Recognition of a Hyphomicrobium DUF6894 protein by an antibody Fv

The site on this DUF6894 domain-containing protein from Hyphomicrobium posed a problem of mixed chemistry. Nonpolar side chains from its strands and helices lay beside a loop carrying both an aspartate and an arginine. A binder had to cover the oily surface without leaving the neighbouring polar groups deprived of both water and partners.

Target sequence: MRYYFHLESGTNIHIDPRGVDFERRTDVINHASAMARDLGDDERWVGWSLRVIDEGNAEVFCVPIRASVLSTK

Starting Fv: VH: QVQLQQSGPRLVRPSQTLSLTCAISGDSIRSRGMTDSWIRQSPSRGLEWLGRTIPGSKFVNDYAVSVKSRITVNPDTSRNQFTLQLNSVTPEDTALYYCAREFTFLPSDDIWGQGTLVTVSS VL: QSALTQPASVSGSPGQSITISCTGTSSDVGRSNYVSWYQQHPDKAPKVLLYEFSGRSSGVSSRFSGSKSGNTASLTISGLQAEDQADYHCSSIAGGGTYVFGGGTKLTVL

The predicted pose of the binder on its target:
Amino acid sequence: MRYYFHLESGTNIHIDPRGVDFERRTDVINHASAMARDLGDDERWVGWSLRVIDEGNAEVFCVPIRASVLSTK
Amino acid sequence: QVQLQQSGPRLVRPSQTLSLTCAISGDSIRSRGMTDSWIRQSPSRGLEWLGRTIPGSKFVNDYAVSVKSRITVNPDTSRNQFTLQLNSVTPEDTALYYCAREFTFLPSDDIWGQGTLVTVSS
Amino acid sequence: QSALTQPASVSGSPGQSITISCTGTSSDVGRSNYVSWYQQHPDKAPKVLLYEFSGRSSGVSSRFSGSKSGNTASLTISGLQAEDQADYHCSSIAGGGTYVFGGGTKLTVL
């Protein structure tokens, strides 16, 4: 099934038009969690959320983007 | 600055495997929600996206239908690089091959390698 | 999946405005706002100029603008300059996340 990974902050939304295929929902959640951790290295996205939508437009997962413990370059 | 440096052979025989490497400097292959891709360009087909690798808990790969049966993109975190393997090449695979990097969610800026002209010929 | 249609060539004189079209279908250009424009000078890699049909990449002059209506996206270059002479490519995302390009347009500055 194809899943879409949108970035959101209040009324600001960056839509993922491509999506990624996964066989298992747990793999989607793990992928989104890892993406959110990686985005925490970029101050532009700290405080945003990563929202995962399936191809039926149902929300699967939502995770906040927090500053990484290792966000020093 | 972030730079992509390509390497690999320029001549490949039909039925062999085309292998190219893209080394990333100035940033990590796992950094900041980046997507790393291979694109090729030929006079007859123009620009063609071939595939990408996306970091996550594992790297997730996504391939163009036209090459899906023959392509592998391999990220290598220890060397901070990613490779293209294209199996069973024919003269139709002759092209200028590029690697490129963009932010996965907002393609506002991109970084391209210098390009590698690969000729598939006997 | 379908190729995006661009004119093979366009020309203009310095100071003029020119427009390059990129026509797809309701399954790609008409499906979403994900349309990009790339500039490619001879012997150089492409570089994104516009993303999401009208957003300008960092350092891109406001002389470059984009629009989209139905299944057609347009790149407009105002105040044409000699250094604008290059190939221009459009791209979009078709159904299933498939990345598609136009055939490219060679811009000649007379």

All structures and binding outcomes described here were computed, not measured. Binder residues carry H: or L: for the heavy or light chain, target residues have no prefix, and numbering is sequential along each chain.

In the starting model, which served as the first lead, H:F103 and H:F105 of CDR-H3 covered the nonpolar surface. H:W49, H:R52, L:I93 and L:Y99 gathered around R18 in the target loop, while H:D62 formed a salt bridge with R2.

The first variant, H:R52→Y in CDR-H2, was predicted to weaken binding greatly. The arginine had lain against R18 and hydrogen-bonded to the G19 backbone, despite the nearby positive charges of R2 and R18. Tyrosine removed that repulsion but gave no reliable model of the complex, suggesting that the arginine's contacts outweighed its electrostatic cost.

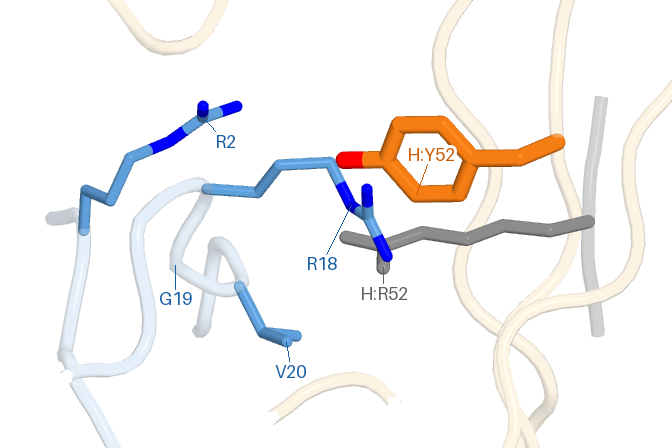
H:R52→Y beside R2, R18 and G19, with the old side chain gray, the new one orange and target residues blue. In every panel, a dashed line is a polar contact in that particular model; the discussion ignores those that don't recur across predictions.

H:R52→F also gave a much poorer predicted binder, with no dependable binding geometry. A phenyl ring could not have replaced the hydrogen bond to G19.

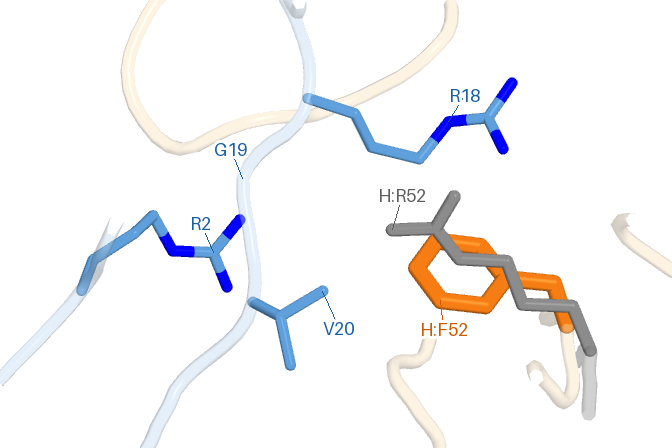
H:R52→F beside R2, R18 and G19.

Together, H:G56→R, H:F105→L and L:R31→Q were predicted to be strongly deleterious. H:F105 had rested on F5, L7, M35, L39 and L50, H:G56 had grazed H31 and A34, and L:R31 had lacked a lasting contact. The variant could not be placed with confidence, so lost nonpolar coverage and crowding at the helix remained only possible causes.

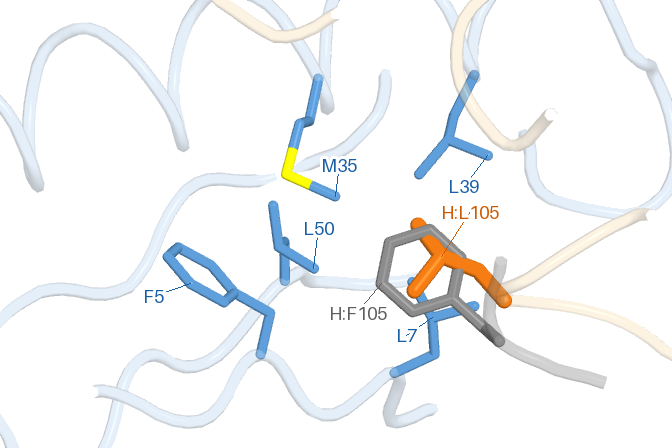
H:F105→L near F5, L7 and M35, laid onto the earlier pose.

The variant with H:R32→Y, H:G56→M and L:Y34→F was expected to be a weaker binder. H:R32 had touched D42, L:Y34 had met P17, and H:G56 had sat by the helix. Its bound arrangement was uncertain, and no single change could be blamed.

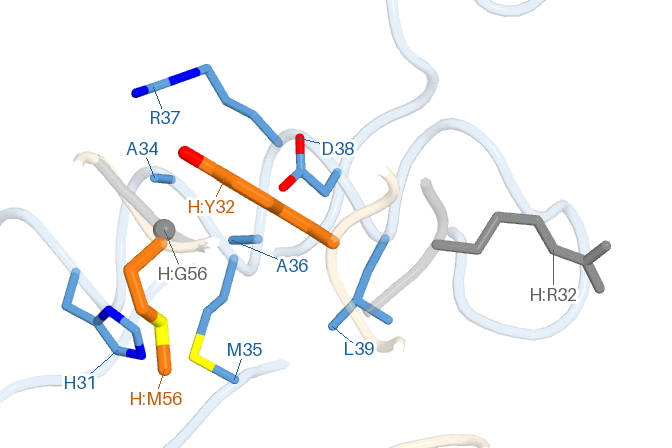
H:R32→Y and H:G56→M near H31, A34 and D38, superimposed on the earlier pose.

H:R32→N in CDR-H1 was predicted to be neutral. Contact with D42 gave way to contact with D38, apparently an even trade, and the starting design remained the current lead.

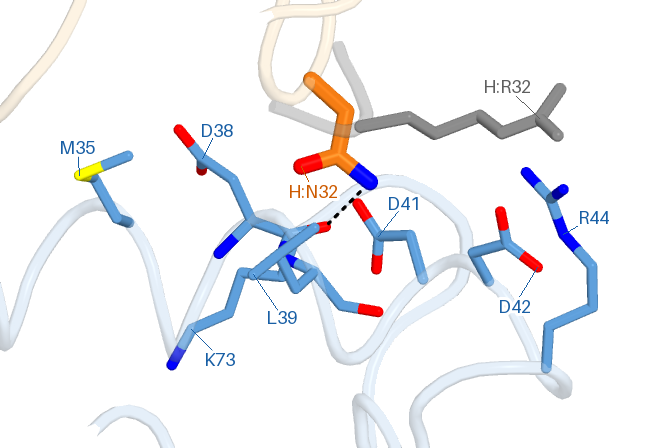
H:R32→N near D38, L39 and D42.

H:R52→W was predicted to weaken binding severely and yielded no trustworthy complex. Three aromatic replacements had now fared alike, implying that a flat surface could not stand in for arginine's reach and hydrogen-bonding geometry.

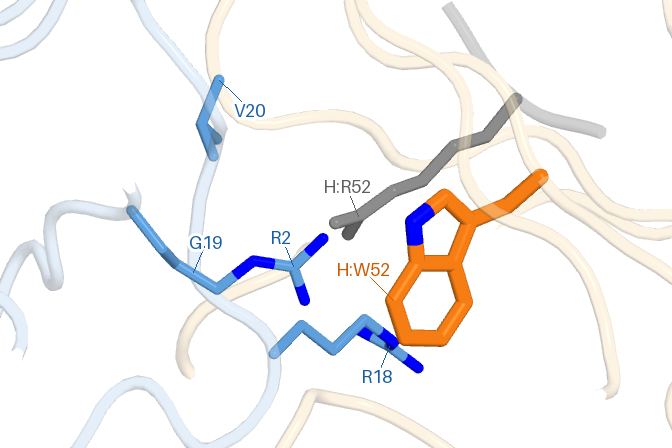
H:R52→W beside R2, R18 and G19.

With H:R32→A, the Fv was expected to be a much stronger binder, and it became the current lead. Alanine gave up D42 and settled against D38 and L39. A methyl group probably suited this helical surface better than a long, flexible arginine or the polar amide of asparagine, which had met only D38.

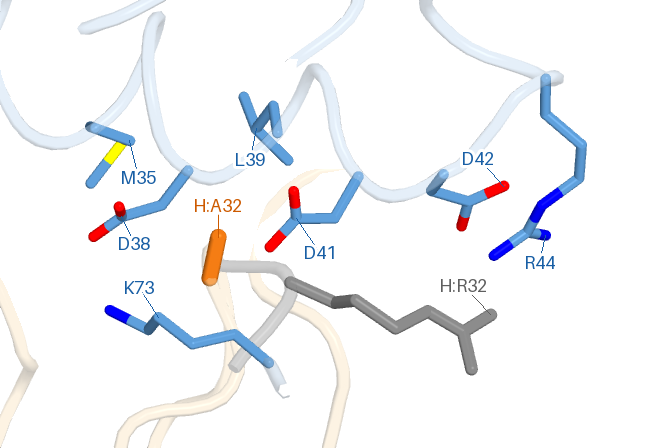
H:R32→A near D38, L39 and D42.

L:Y34→F in CDR-L1, now on its own, was predicted to be beneficial and was carried forward. The ring kept P17 and added I15, so losing the hydroxyl may have let it sit closer to these nonpolar loop residues. Its earlier appearance in a poorer variant had said little about its individual effect.

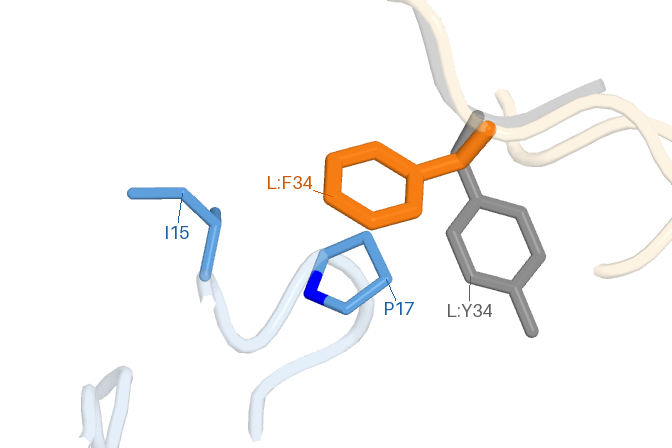
L:Y34→F beside I15 and P17.

H:F105→M made a poorer predicted binder than the current lead. Methionine retained L7 and reached D16 but relinquished F5, M35 and L50. Although H:F103 picked up L7, a flexible chain seemed to fill this region less well than a ring.

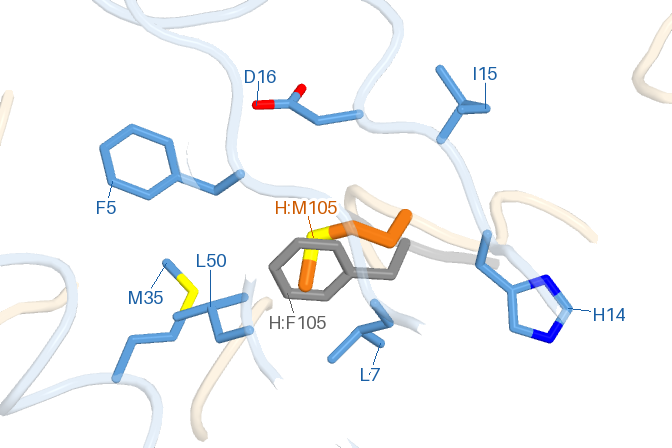
H:F105→M among F5, L7, D16, M35 and L50.

H:S31→N in CDR-H1 was predicted to be deleterious. Neither residue touched the target consistently, so the contacts offered no explanation.

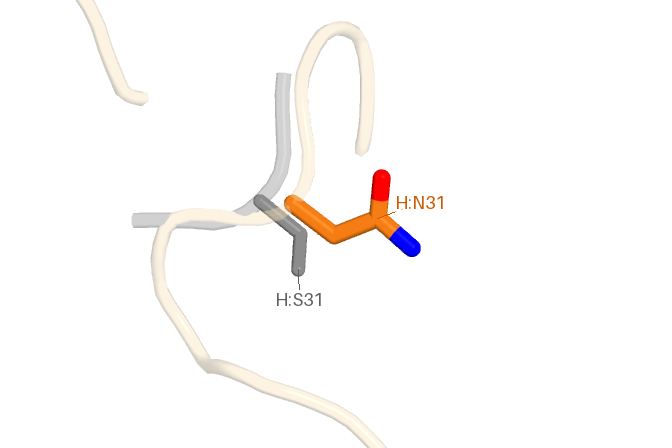
H:S31→N, with no target residue close enough to be drawn.

The combination of H:D36→W, H:I54→L and H:F105→Y was predicted to strengthen binding, and all three changes entered the current lead. H:Y105 hydrogen-bonded to the F5 backbone, kept F5, L7 and M35, and exchanged L50 for H14, I15 and D16. H:L54 rested on V20, which isoleucine had only brushed, while H:36 had no steady target contact before or after.

Elsewhere, H:S57 gained N30 and H:T104 gained D16, whereas H:V60 lost H31, H:F103 lost L39 and H:L106 lost H14. A ring with a polar tip plausibly suited the border between strand and loop, but the gain could not be assigned to tyrosine alone.

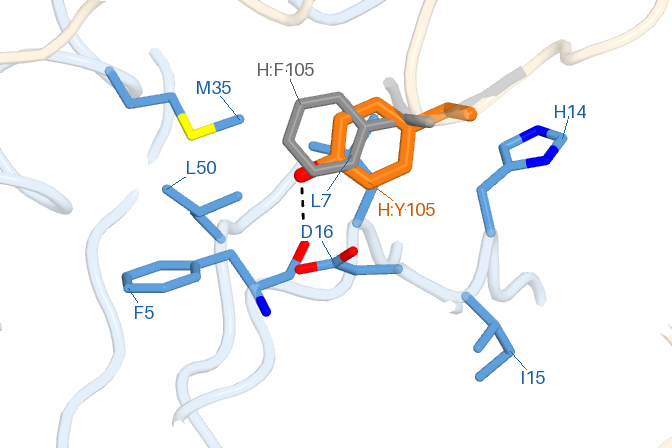
H:F105→Y among F5, L7, H14, I15, D16 and M35.

A variant carrying H:Y105→F, L:G97→K and L:Y99→L was expected to be a weaker binder. Phenylalanine lost the backbone hydrogen bond and the packing with F5, I15 and M35, and L:L99 scarcely reached R18. L:K97 kept its backbone bond to R18 and added contact with R2, while the backbone bond of L:G96 moved from R2 to Y4. Losing either tyrosine could have mattered, as could placing lysine beside arginines.

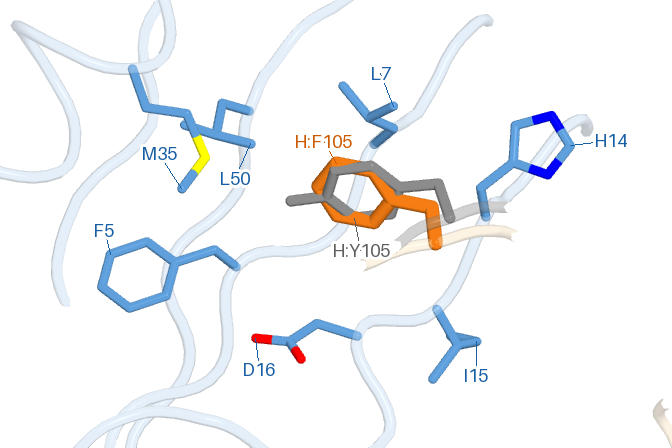
H:Y105→F among F5, L7, H14 and D16.

H:L54→I, H:P55→A and L:G97→N together produced a far poorer predicted binder. Isoleucine only skimmed V20, and alanine, like proline, hardly met H31. L:N97 preserved the backbone bond to R18 and touched R2. These modest shifts did not explain so large a loss, though replacing proline and glycine may have altered the loops' preferred shapes.

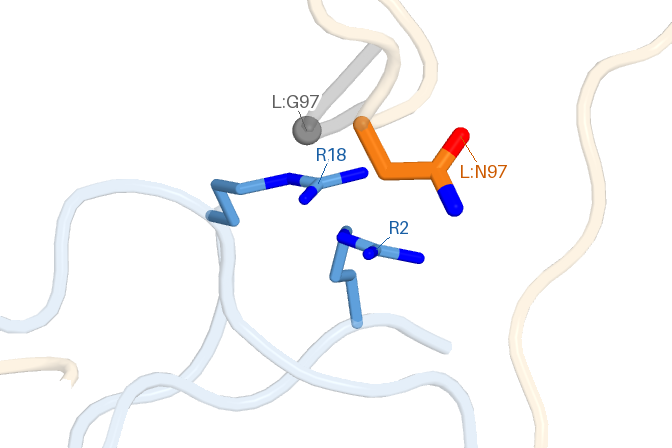
L:G97→N beside R2 and R18.

H:L54→D was predicted to be highly deleterious. No reliable complex emerged, but a carboxylate in place of leucine against V20 would probably have shed water without finding a compensating partner.

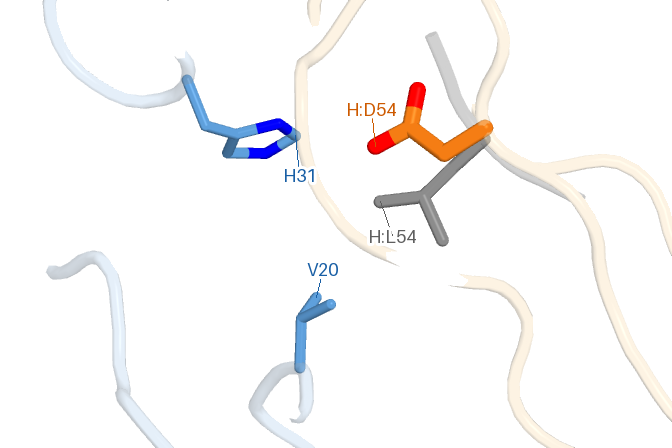
H:L54→D near V20 and H31, laid onto the earlier pose.

H:G56→Y was predicted to weaken binding sharply. The ring lay against H31, A34 and M35, but H:L54 lost V20 and H:S57 lost N30. The added bulk appeared to displace CDR-H2, making new contacts at the expense of existing ones.

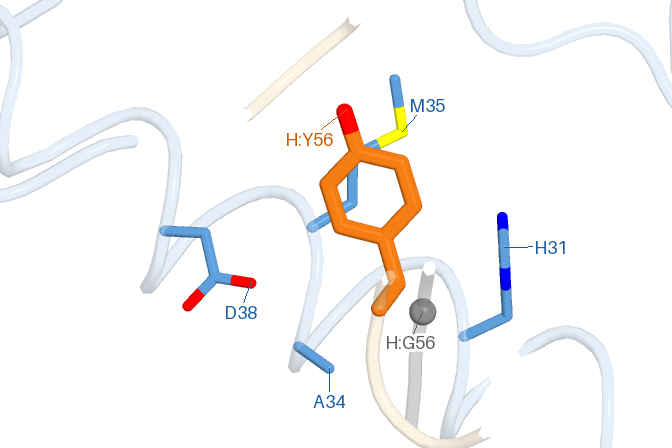
H:G56→Y beside H31, A34 and M35.

With H:F103→Y, L:R31→V and L:I93→Y, the Fv was expected to be a much weaker binder. H:Y103 hydrogen-bonded to W45 where phenylalanine had packed, and L:V31 lost a marginal contact with Y4. L:Y93 still met P17 and R18, but R18 lost L:Y99 and gained a salt bridge with H:E102. The new polar interactions may have been poor compensation for the disturbed packing.

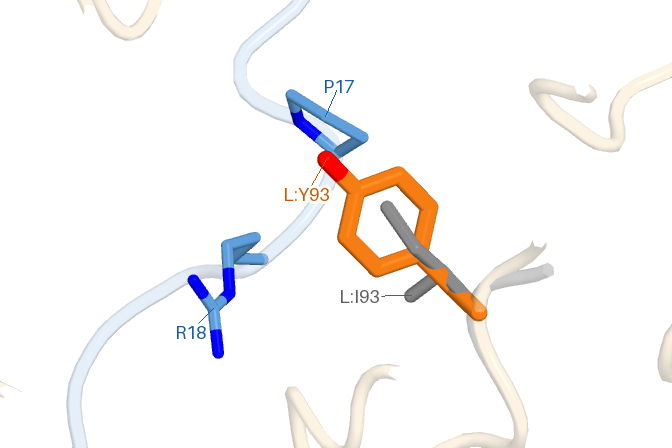
L:I93→Y beside P17 and R18.

Combining H:R52→I, H:G56→L and L:G97→K was predicted to be severely deleterious. The binding geometry was unresolved, but the variant removed the side chain that bonded to G19 and added bulk near the helix, both features of earlier losses.

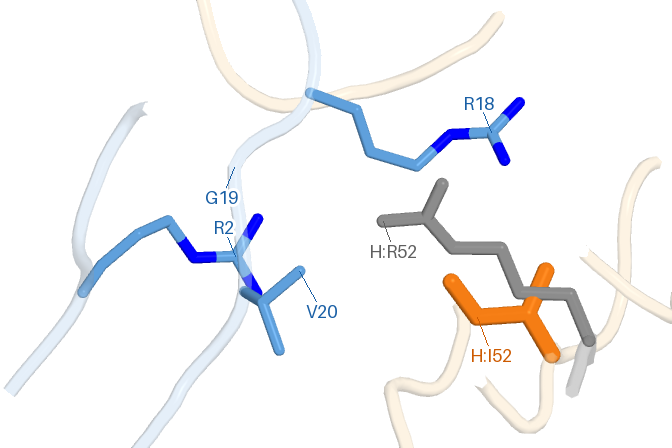
H:R52→I beside R2, R18 and G19.

L:G96→S in CDR-L3 was predicted to leave binding essentially unchanged and was not kept. The hydrogen bond to R2 survived, consistent with its use of the binder's backbone. A salt bridge appeared between H:R30 and D38 without evident benefit.

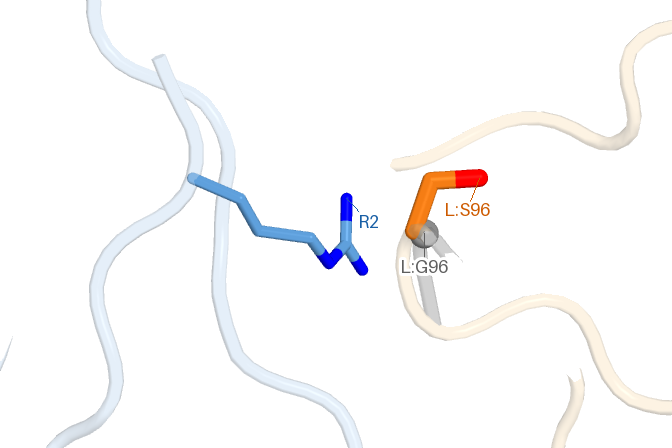
L:G96→S beside R2.

The best design overall carried H:R32→A, H:D36→W, H:I54→L, H:F105→Y and L:Y34→F. It was a far better predicted binder than the start, and its interface was modelled with confidence.

Final Fv: VH: QVQLQQSGPRLVRPSQTLSLTCAISGDSIRSAGMTWSWIRQSPSRGLEWLGRTLPGSKFVNDYAVSVKSRITVNPDTSRNQFTLQLNSVTPEDTALYYCAREFTYLPSDDIWGQGTLVTVSS VL: QSALTQPASVSGSPGQSITISCTGTSSDVGRSNFVSWYQQHPDKAPKVLLYEFSGRSSGVSSRFSGSKSGNTASLTISGLQAEDQADYHCSSIAGGGTYVFGGGTKLTVL

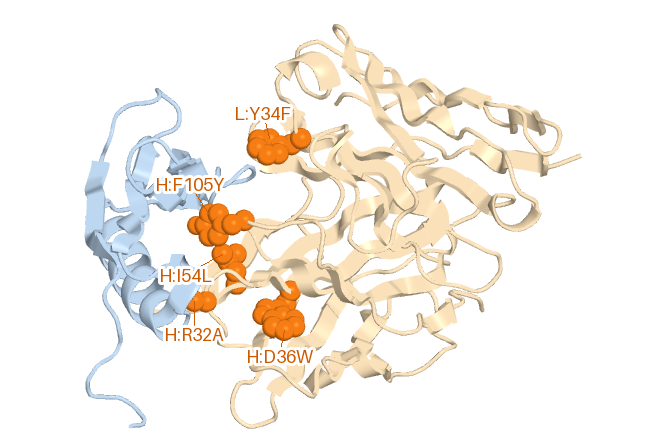
The final complex, with the target pale blue, the binder pale orange and side chains that differ from the start as orange spheres.

The predictions favored an aromatic ring at H:105 over F5, L7 and M35, with tyrosine also bonding to the F5 backbone in the best combination. They favored nonpolar side chains matched in size to their partners: alanine at H:32 against D38 and L39, phenylalanine at L:34 against I15 and P17, and leucine at H:54 against V20. The alanine and phenylalanine were supported by single changes, whereas H:Y105, H:L54 and H:W36 improved the design only as a group.

At the target loop, the models favored keeping arginine at H:52 for its bond to G19, despite the like charges around it. The best design also retained H:W49, L:I93 and L:Y99 around R18, H:F103 against W45, the H:D62 salt bridge to R2, and the backbone bonds of L:G96 and L:G97. The predictions argued against aromatic rings at H:52, a negative charge at H:54, bulk at H:56, methionine at H:105 and asparagine at H:31, and against adding contacts at the cost of established packing.